# Mutating an antibody Fv against the BRCT domain of DNA ligase 3

The starting design was an antibody Fv set against the BRCT domain of DNA ligase 3 from Dictyostelium discoideum. All structures and binding changes described here were computed, not measured.

Target sequence: PSLPIFEDVNAVIDSKTIDQVDVKRLINSIKTMGGRVSDKWQQVGIGKTTHLICNGMSDLYLHVDRLGGTIVLPNWVDQCFGSDKLLPLHEDYI

Starting design: VH: QVQLQQWGAGLLKPSETLSLTCAVYGGSYEDLYISWIRQPPGKGLEWIGEISYSGSATYNPSLKSRVTMSVDTSKNQFSLKVSSVTAADTAVYFCAREDLFDDEDDVWGKGTTVTVSS VL: QSVLTQPPSASGTPGQRVSISCSGSSSNIGRYAVWWYQQLPGTAPKLLIFLNNGRPSGVPDRFSGSKSGTSASLAISGLRSEDEADYYCAAWDLSTNIDVFGTGTKVTVL

Backbone model:
Amino acid sequence: PSLPIFEDVNAVIDSKTIDQVDVKRLINSIKTMGGRVSDKWQQVGIGKTTHLICNGMSDLYLHVDRLGGTIVLPNWVDQCFGSDKLLPLHEDYI
Amino acid sequence: QVQLQQWGAGLLKPSETLSLTCAVYGGSYEDLYISWIRQPPGKGLEWIGEISYSGSATYNPSLKSRVTMSVDTSKNQFSLKVSSVTAADTAVYFCAREDLFDDEDDVWGKGTTVTVSS
Amino acid sequence: QSVLTQPPSASGTPGQRVSISCSGSSSNIGRYAVWWYQQLPGTAPKLLIFLNNGRPSGVPDRFSGSKSGTSASLAISGLRSEDEADYYCAAWDLSTNIDVFGTGTKVTVL
């Protein structure tokens, strides 16, 4: 079996900026790649979240940005899934 | 822990509207998805659809024209309506909660038997 | 259309290994993880396997899941009389944007 490419990913999906159908696709993609999905941003400690998946401005976006957390577009997840590779965070994914 | 209670009319005549309710107790509401699944007597499971707490719904395309799901957030109740029922809609109807944040957590209602008379 | 195909039945004697196949397509199993459910007579289904091969707490390790290509498999080793039940696979399907169930397999312990 291949190494899970998202084994170190613990994502929060901002459902206020992403349609429900896309949220479900993203969750299924993240989990299939071996990642976790969490309901709340946690900056430190056990259960630390690693990526906020967000497609626009929201209170959650501003909160995570203020903390210096990593925020990415859904396209990053989709491209990692399609290529079966953990892609670097280029400008097109931020 | 999360629990689901189901109720609704169990005996219907053809052309009536089936109406079922699923109440959610315990747990967080905001990221909750409720699925509706049915099982005709002696047959397999058929996914009807799912609805979020915000009211966004996705329906099985084969049933979409007759099915409506809704949520009453003030009561934490999810509803399923199936219009223009026939004998083919006779089944046990389940609601199930999908916990997107805990892959092991699996909660189903006990089911509501619906019979559509001939 | 959007359904996962399983054999209608499978059987074995106590102690044997029974495998149940689940055949899908590139829009579901070929793309996304598979769940398995056990349904004892007269009850609601219960989650047996999550994310292809994970076991919830309380599920014995004699139940195992695997996936290859557009097919998945549930294996029951050390078959016991209490395993007599209906088994369903399930997966999210991109083409319909909804979960789809397998046709179901009745396991009989001889």

Numbering runs sequentially along each chain. Binder residues are marked heavy or light, and all others belong to the target.

The Fv sat mainly on a helical stretch of the target. Heavy Glu50 and Glu98 formed salt bridges with target Lys24, as did heavy Asp103 with target Lys31. Light Trp92 lay against Arg25 and Asn28, while heavy Phe101 reached Val37, Ser38 and Asp39 on a neighboring strand and loop.

## Trial 1

Heavy S52W was combined with light L51D, W92R and N97M. Heavy Ser52 had grazed Gln20, while light Leu51 touched Lys31, light Trp92 touched Arg25 and Asn28, and light Asn97 touched Val21.

Their predicted effect was to weaken binding greatly. No reliable pose emerged. Replacing a broad aromatic ring with a positive charge beside target Arg25 may have contributed.

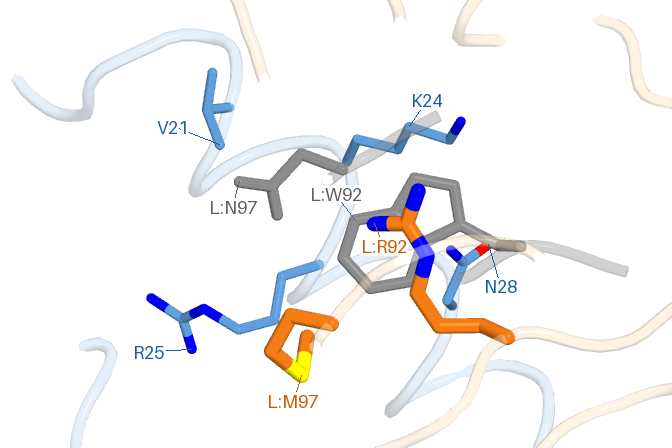
Light W92R and N97M, with old side chains gray and new ones orange, beside target Val21, Lys24, Arg25 and Asn28 in blue. Only one of the repeated predictions is pictured each time, with dashes for its possible hydrogen bonds; the text goes by what most predictions agree on, which may be fewer bonds.

## Trial 2

Here heavy D31Y, F101Y and D103F were examined with light L51W. Heavy Asp31 had sat near the like-charged Asp39, heavy Phe101 covered Val37 through Asp39, and heavy Asp103 and light Leu51 met Lys31.

Modelled binding was sharply diminished, and the complex could not be placed with confidence. Large rings around target Lys31 plausibly crowded it while removing its acidic partner.

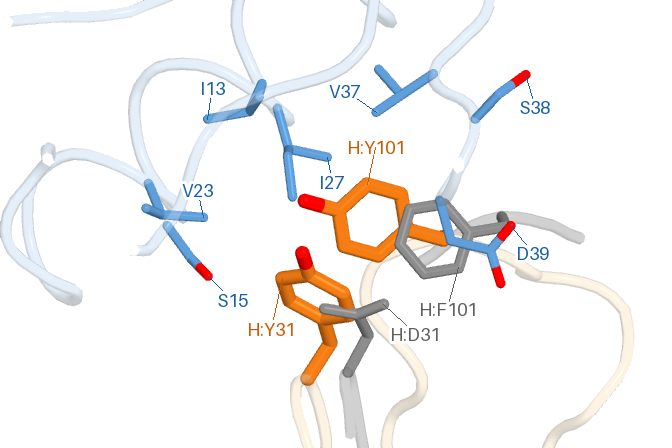
Heavy F101Y and D31Y with target residues including Val37, Ser38 and Asp39.

## Trial 3

The mutations were heavy S52H, S56H and F101H. Heavy Ser52 had skimmed Gln20, heavy Ser56 hydrogen-bonded to it through its backbone, and heavy Phe101 covered Val37 through Asp39.

Once they were introduced, the predicted interaction persisted about unaltered, and the start remained the running best. Heavy His56 packed against Gln20 and heavy His101 against Ser38, while heavy His52 found no stable partner. A new salt bridge from heavy Glu30 to Lys40 may have offset lost packing.

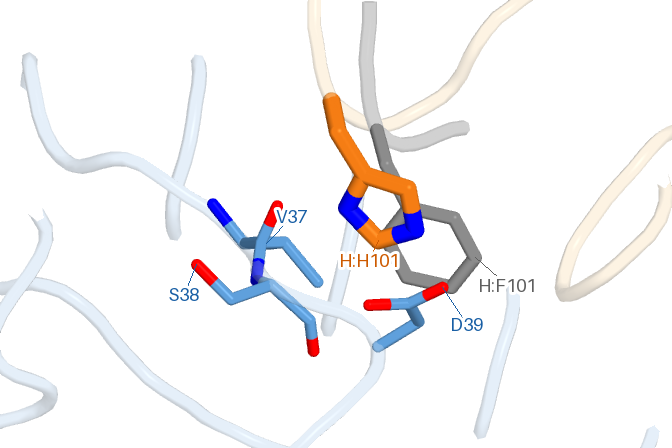
Heavy F101H beside target Val37, Ser38 and Asp39.

## Trial 4

Heavy F101Y and D103Y accompanied light W92S and N97V. The old heavy residues had met Val37 through Asp39 and Lys31, and the light ones Arg25, Asn28 and Val21.

Against the target, these made for a worse predicted binder. The pose shifted: heavy Tyr101 hydrogen-bonded to Arg36 and Ser38, heavy Tyr103 to the Gly35 backbone, and light Ser92 to Asn28, while light Val97 touched Val21 and Lys24. These contacts apparently did not repay the lost Lys31 salt bridge and tryptophan packing.

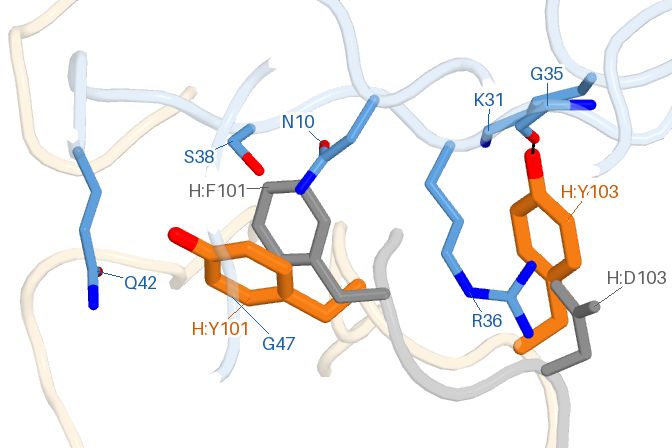
Heavy F101Y and D103Y in superimposed designs, with target Lys31, Gly35, Arg36 and Ser38.

## Trial 5

Heavy D103R, light Y32A and light L94I were evaluated. Heavy Asp103 had paired with Lys31, light Tyr32 rested on Asn28 and Phe81, and light Leu94 on Arg25.

The computed call was unfavorable. In a shifted pose, heavy Arg103 hydrogen-bonded to Asn28, light Ile94 met Phe81, and light Ala32 only brushed Thr32. Reversing the charge facing Lys31 and removing an aromatic ring were both plausible costs.

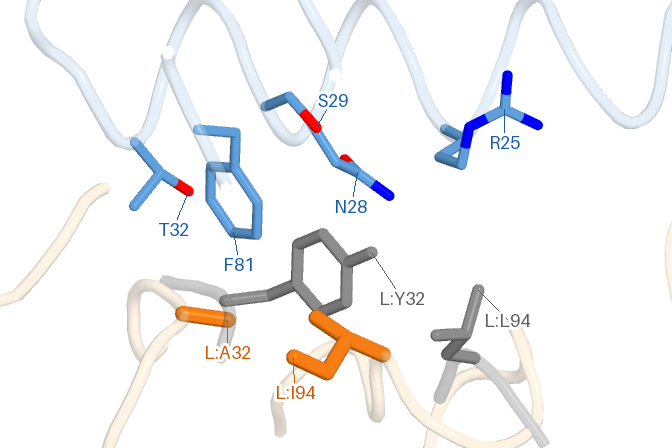
Light Y32A and L94I with target Arg25, Asn28, Thr32 and Phe81.

## Trial 6

The mutations were heavy A57T, T58Y and F101Y. Heavy Ala57 had scarcely reached Gln20, heavy Thr58 grazed Gln20 and Val21, and heavy Phe101 covered Val37 through Asp39.

Their predicted effect was to strengthen binding greatly, and all were carried forward in the new running best. Heavy Tyr58 packed against Gln20 and Lys24 and hydrogen-bonded to the Gln20 backbone. The backbone of heavy Thr57 bonded to Gln20, and that of heavy Tyr101 to Arg36. Elsewhere, heavy Glu30 paired with Lys40. Tyrosine at heavy 58 probably spanned a gap that threonine could not, although no mutation was tested alone.

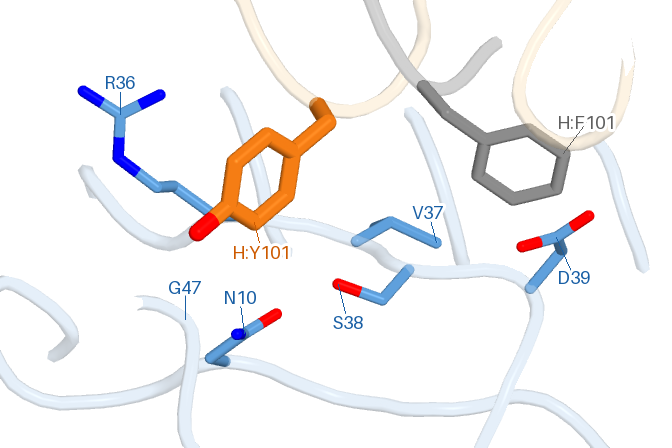
Heavy F101Y with target Arg36, Val37, Ser38 and Asp39.

## Trial 7

Here heavy E30S, S52T and D102N were examined. Heavy Glu30 had paired with Lys40 near Asp39, heavy Ser52 had no lasting contact, and heavy Asp102 grazed Arg36.

Predicted binding was diminished relative to the running best. Heavy Ser30 only skimmed Asp39 and Lys40, and the other mutated positions gained nothing. The lost salt bridge may have mattered, as may the lost packing of heavy Asp31 on Asp39.

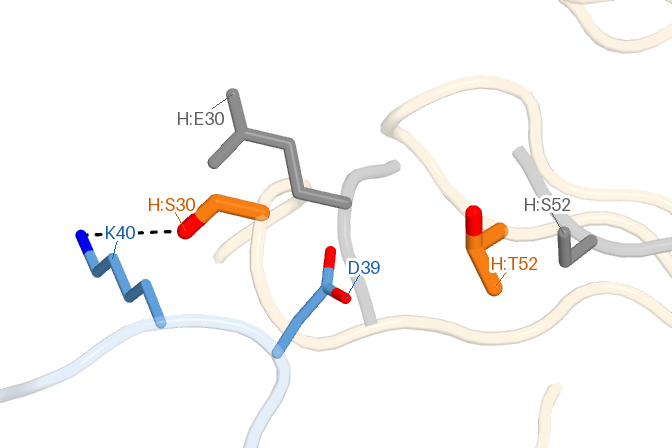
Heavy E30S and S52T with target Asp39 and Lys40.

## Trial 8

Heavy D31S, Y58N and Y101L came together. Heavy Asp31 had touched Asp39, heavy Tyr58 held Gln20 and Lys24, and heavy Tyr101 held Arg36.

Once they were introduced, the modelled interaction weakened greatly. Heavy Ser31 and heavy Asn58 made no persistent contact, and heavy Leu101 merely brushed Arg36 and Val37. The smaller side chains likely could not cover the surface that the tyrosines had.

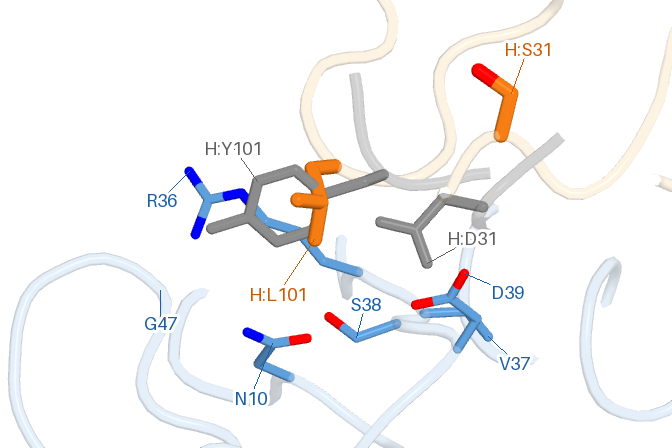
Heavy Y101L and D31S with target Arg36, Val37, Ser38 and Asp39.

## Trial 9

Heavy E30K and L100E accompanied light R31T and A33H. Heavy Glu30 had paired with Lys40, and light Arg31 grazed Thr32 and Phe81. The backbones of heavy Leu100 and light Ala33 had bonded to Lys31 and Thr32, respectively.

These made for a far worse predicted binder. Light His33 added contacts with Asn28 and Lys31, and light Thr31 met Phe81, but heavy Lys30 disengaged and heavy Glu100 hardly reached Lys31. Repulsion from Lys40 and the cost of partly burying a glutamate were possible causes.

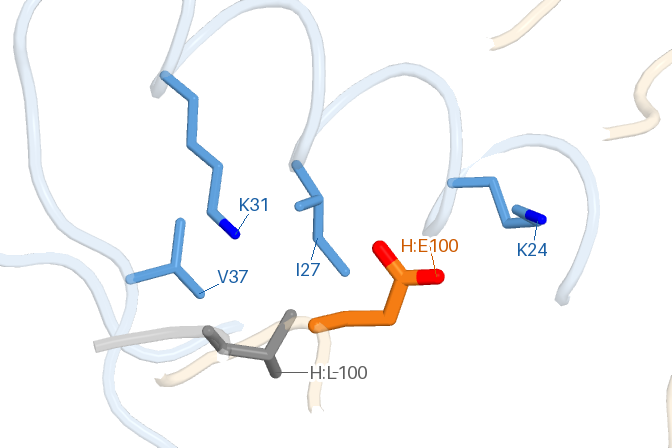
Heavy L100E with target Lys24, Ile27, Lys31 and Val37.

## Trial 10

Heavy E30S, Y58N and L100I were evaluated. Heavy Glu30 had engaged Lys40, heavy Tyr58 held Gln20 and Lys24, and the heavy Leu100 backbone bonded to Lys31.

The predicted effect was unfavorable. Heavy Ile100 kept that bond and packed against Ile27, but heavy Ser30 only grazed Asp39 and heavy Asn58 lost hold. As in trial 8, heavy Thr57 also released Gln20, suggesting that the tyrosine helped position its neighbor.

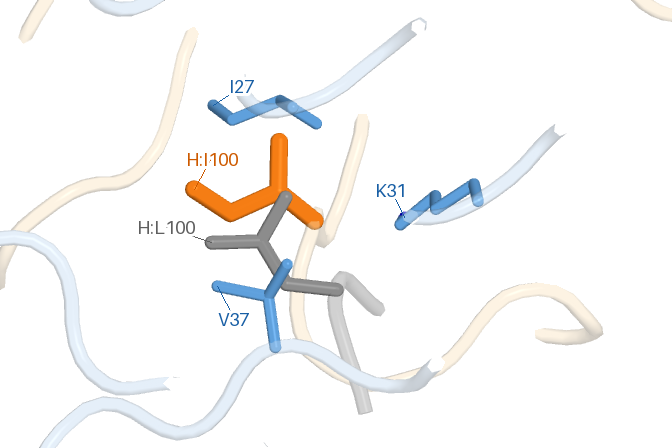
Heavy L100I with target Ile27, Lys31 and Val37.

## Trial 11

Heavy E30R joined light A33H, W92G and N97W. Heavy Glu30 had paired with Lys40, light Ala33 bonded to Thr32, light Trp92 covered Lys24, Arg25 and Asn28, and light Asn97 bonded to the Val21 backbone.

What they did to computed binding was weaken it severely. Without a dependable pose, contacts could not explain the result, though glycine offered no side chain to replace the tryptophan's surface.

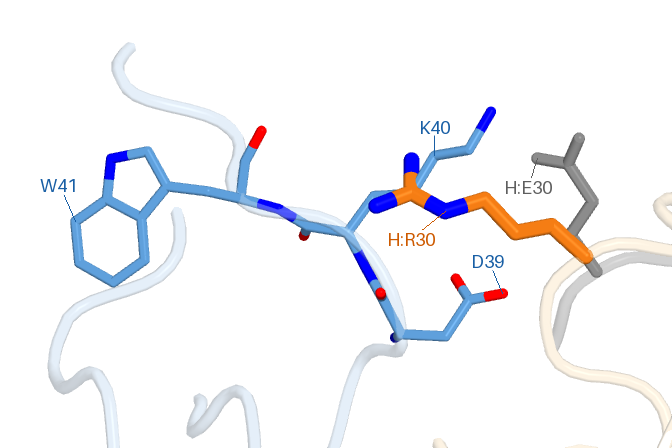
Heavy E30R in superimposed designs, with target Asp39, Lys40 and Trp41.

## Trial 12

Here heavy D103R was examined with light R31Y, Y32V and N97D. Heavy Asp103 had paired with Lys31, light Arg31 grazed Thr32 and Phe81, light Tyr32 covered Asn28 and Phe81, and light Asn97 bonded to Val21.

Predicted binding was diminished, and the Fv adopted a different pose. Heavy Arg103 paired with Asp39, light Tyr31 lay near Lys16 and Leu60, light Val32 met Val12 and Asp39, and light Asp97 bonded to Gln43. The new site appeared to be a poorer substitute despite its extensive contacts.

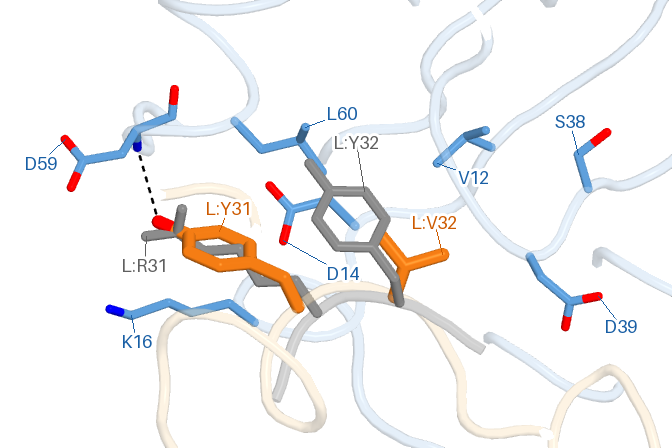
Light R31Y and Y32V in superimposed designs, with target Val12, Asp14, Lys16, Asp39 and Leu60.

## Trial 13

Heavy D99Y accompanied light W92N and N97W. Heavy Asp99 had brushed Lys31, light Trp92 covered Lys24, Arg25 and Asn28, and light Asn97 bonded to Val21.

Once they were introduced, the predicted interaction weakened sharply, leaving no trustworthy pose. As in trial 11, tryptophan at light 97 seemed unable to stand in for the one removed from light 92.

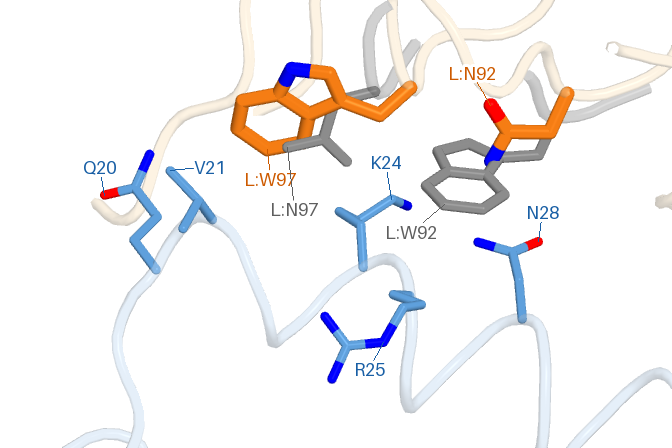
Light N97W and W92N in superimposed designs, with target Val21, Lys24, Arg25 and Asn28.

## Trial 14

Heavy D31Y and Y58F joined light Y32N and L51Y. Heavy Asp31 had touched Asp39, heavy Tyr58 held Gln20 and Lys24, light Tyr32 covered Asn28 and Phe81, and light Leu51 met Lys31.

The model made this a far worse binder, with no clear pose. Phenylalanine lacked the hydroxyl for bonding to the Gln20 backbone, but the other mutations could equally have been responsible.

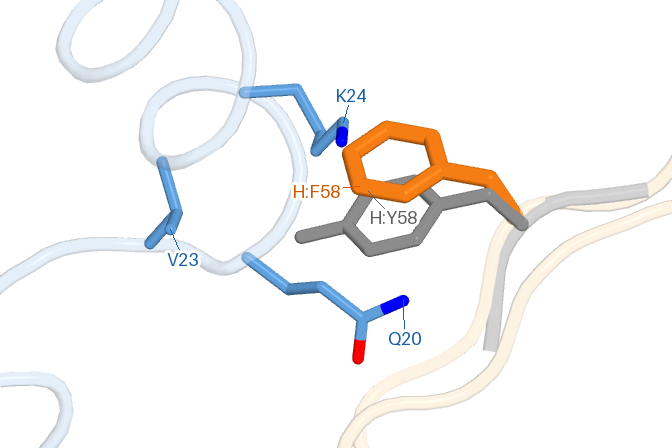
Heavy Y58F in superimposed designs, with target Gln20, Val23 and Lys24.

## Trial 15

Heavy Y33R and D99S were evaluated with light R31K and Y32A. Heavy Tyr33 had rested on Lys24 and Ile27, and light Tyr32 on Asn28 and Phe81. Heavy Asp99 had skimmed Lys31, and light Arg31 grazed Thr32 and Phe81.

The computed call was strongly unfavorable, and the pose was uncertain. Stripping out aromatic packing while placing arginine beside target Lys24 was a likely cause.

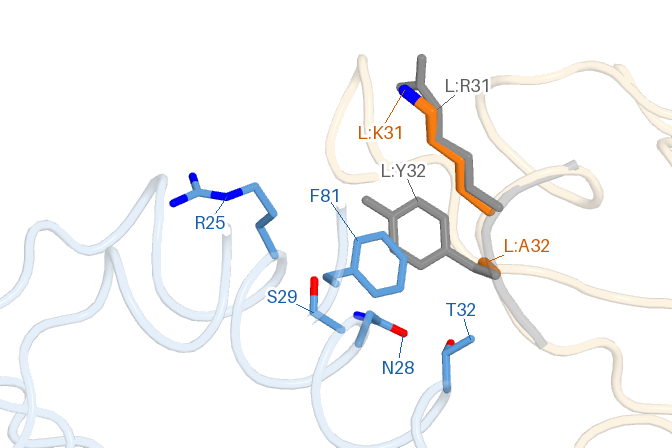
Light Y32A and R31K in superimposed designs, with target Asn28, Thr32 and Phe81.

## Trial 16

Heavy D31S, S52T and E98D joined light A33L. Heavy Asp31 had pressed against the like-charged Asp39, heavy Ser52 lacked a stable contact, heavy Glu98 by now only grazed Lys24, and the light Ala33 backbone bonded to Thr32.

Their predicted effect was to strengthen binding, and all entered the running best. Heavy Asp98 formed a salt bridge with Lys24, light Leu33 packed against Lys31 and Thr32, and heavy Ser31 touched Asp39, while heavy Thr52 stayed unengaged. Better charge matching and added packing together probably outweighed the losses, which included the bridge from heavy Glu30 to Lys40.

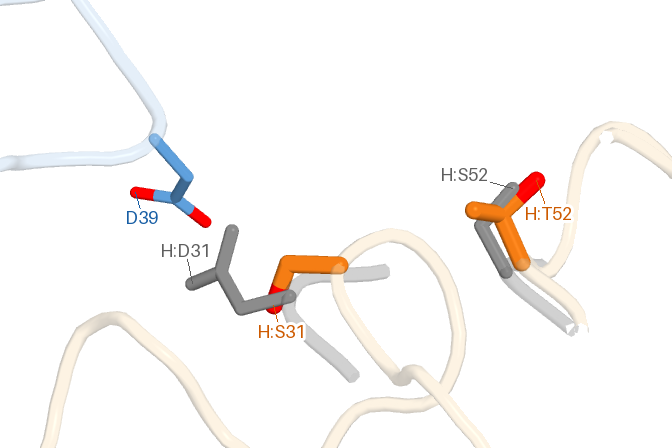
Heavy D31S and S52T in superimposed designs, with target Asp39.

## Trial 17

Here heavy S31G and Y58K were examined with light Y32F. Heavy Ser31 had touched Asp39, heavy Tyr58 held Gln20 and Lys24, and light Tyr32 covered Asn28 and Phe81.

Predicted binding was greatly diminished. Light Phe32 preserved its packing, but heavy Gly31 disengaged and heavy Lys58 only brushed Val21. The heavy mutations seemed the likelier cause, particularly a positive charge replacing the ring beside Lys24.

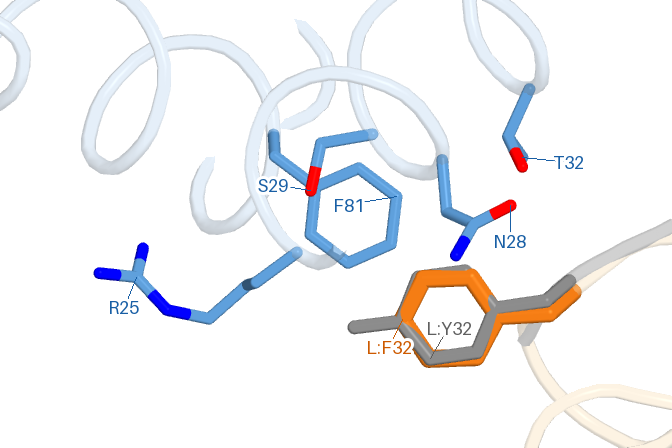
Light Y32F with target Asn28, Thr32 and Phe81.

## The final design and what the target wants

The best design came from trial 16 and was predicted to bind far better than the start, with a confidently modelled interface. It carried heavy D31S, S52T, A57T, T58Y, E98D and F101Y, plus light A33L.

Final design: VH: QVQLQQWGAGLLKPSETLSLTCAVYGGSYESLYISWIRQPPGKGLEWIGEITYSGSTYYNPSLKSRVTMSVDTSKNQFSLKVSSVTAADTAVYFCARDDLYDDEDDVWGKGTTVTVSS VL: QSVLTQPPSASGTPGQRVSISCSGSSSNIGRYLVWWYQQLPGTAPKLLIFLNNGRPSGVPDRFSGSKSGTSASLAISGLRSEDEADYYCAAWDLSTNIDVFGTGTKVTVL

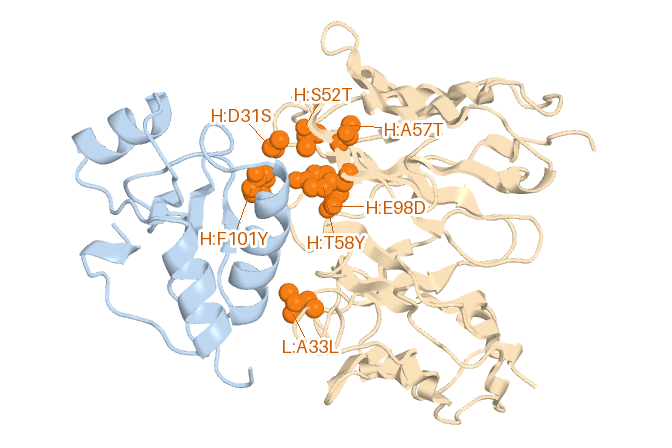
The whole final complex, with the target pale blue, the binder pale orange and side chains that differ from the start as orange spheres.

The predictions favored acids facing the target's helical lysines: heavy Glu50 and heavy Asp98 at Lys24, and heavy Asp103 at Lys31. Around them they favored aromatic packing, with heavy Tyr58 on Gln20 and Lys24, heavy Tyr33 on Lys24, light Trp92 across Lys24, Arg25 and Asn28, light Tyr32 on Asn28 and Phe81, and heavy Tyr101 along Val37 through Asp39. The best design also placed a small neutral residue at heavy 31 beside Asp39, and a nonpolar one at light 33 against Lys31 and Thr32.

Because mutations always came in groups, each preference remained an inference. On that basis, the predictions argued against trading those aromatics for small or charged side chains, putting positive charge near target Lys24, Arg25 or Lys31, and placing a bulky ring at light 51.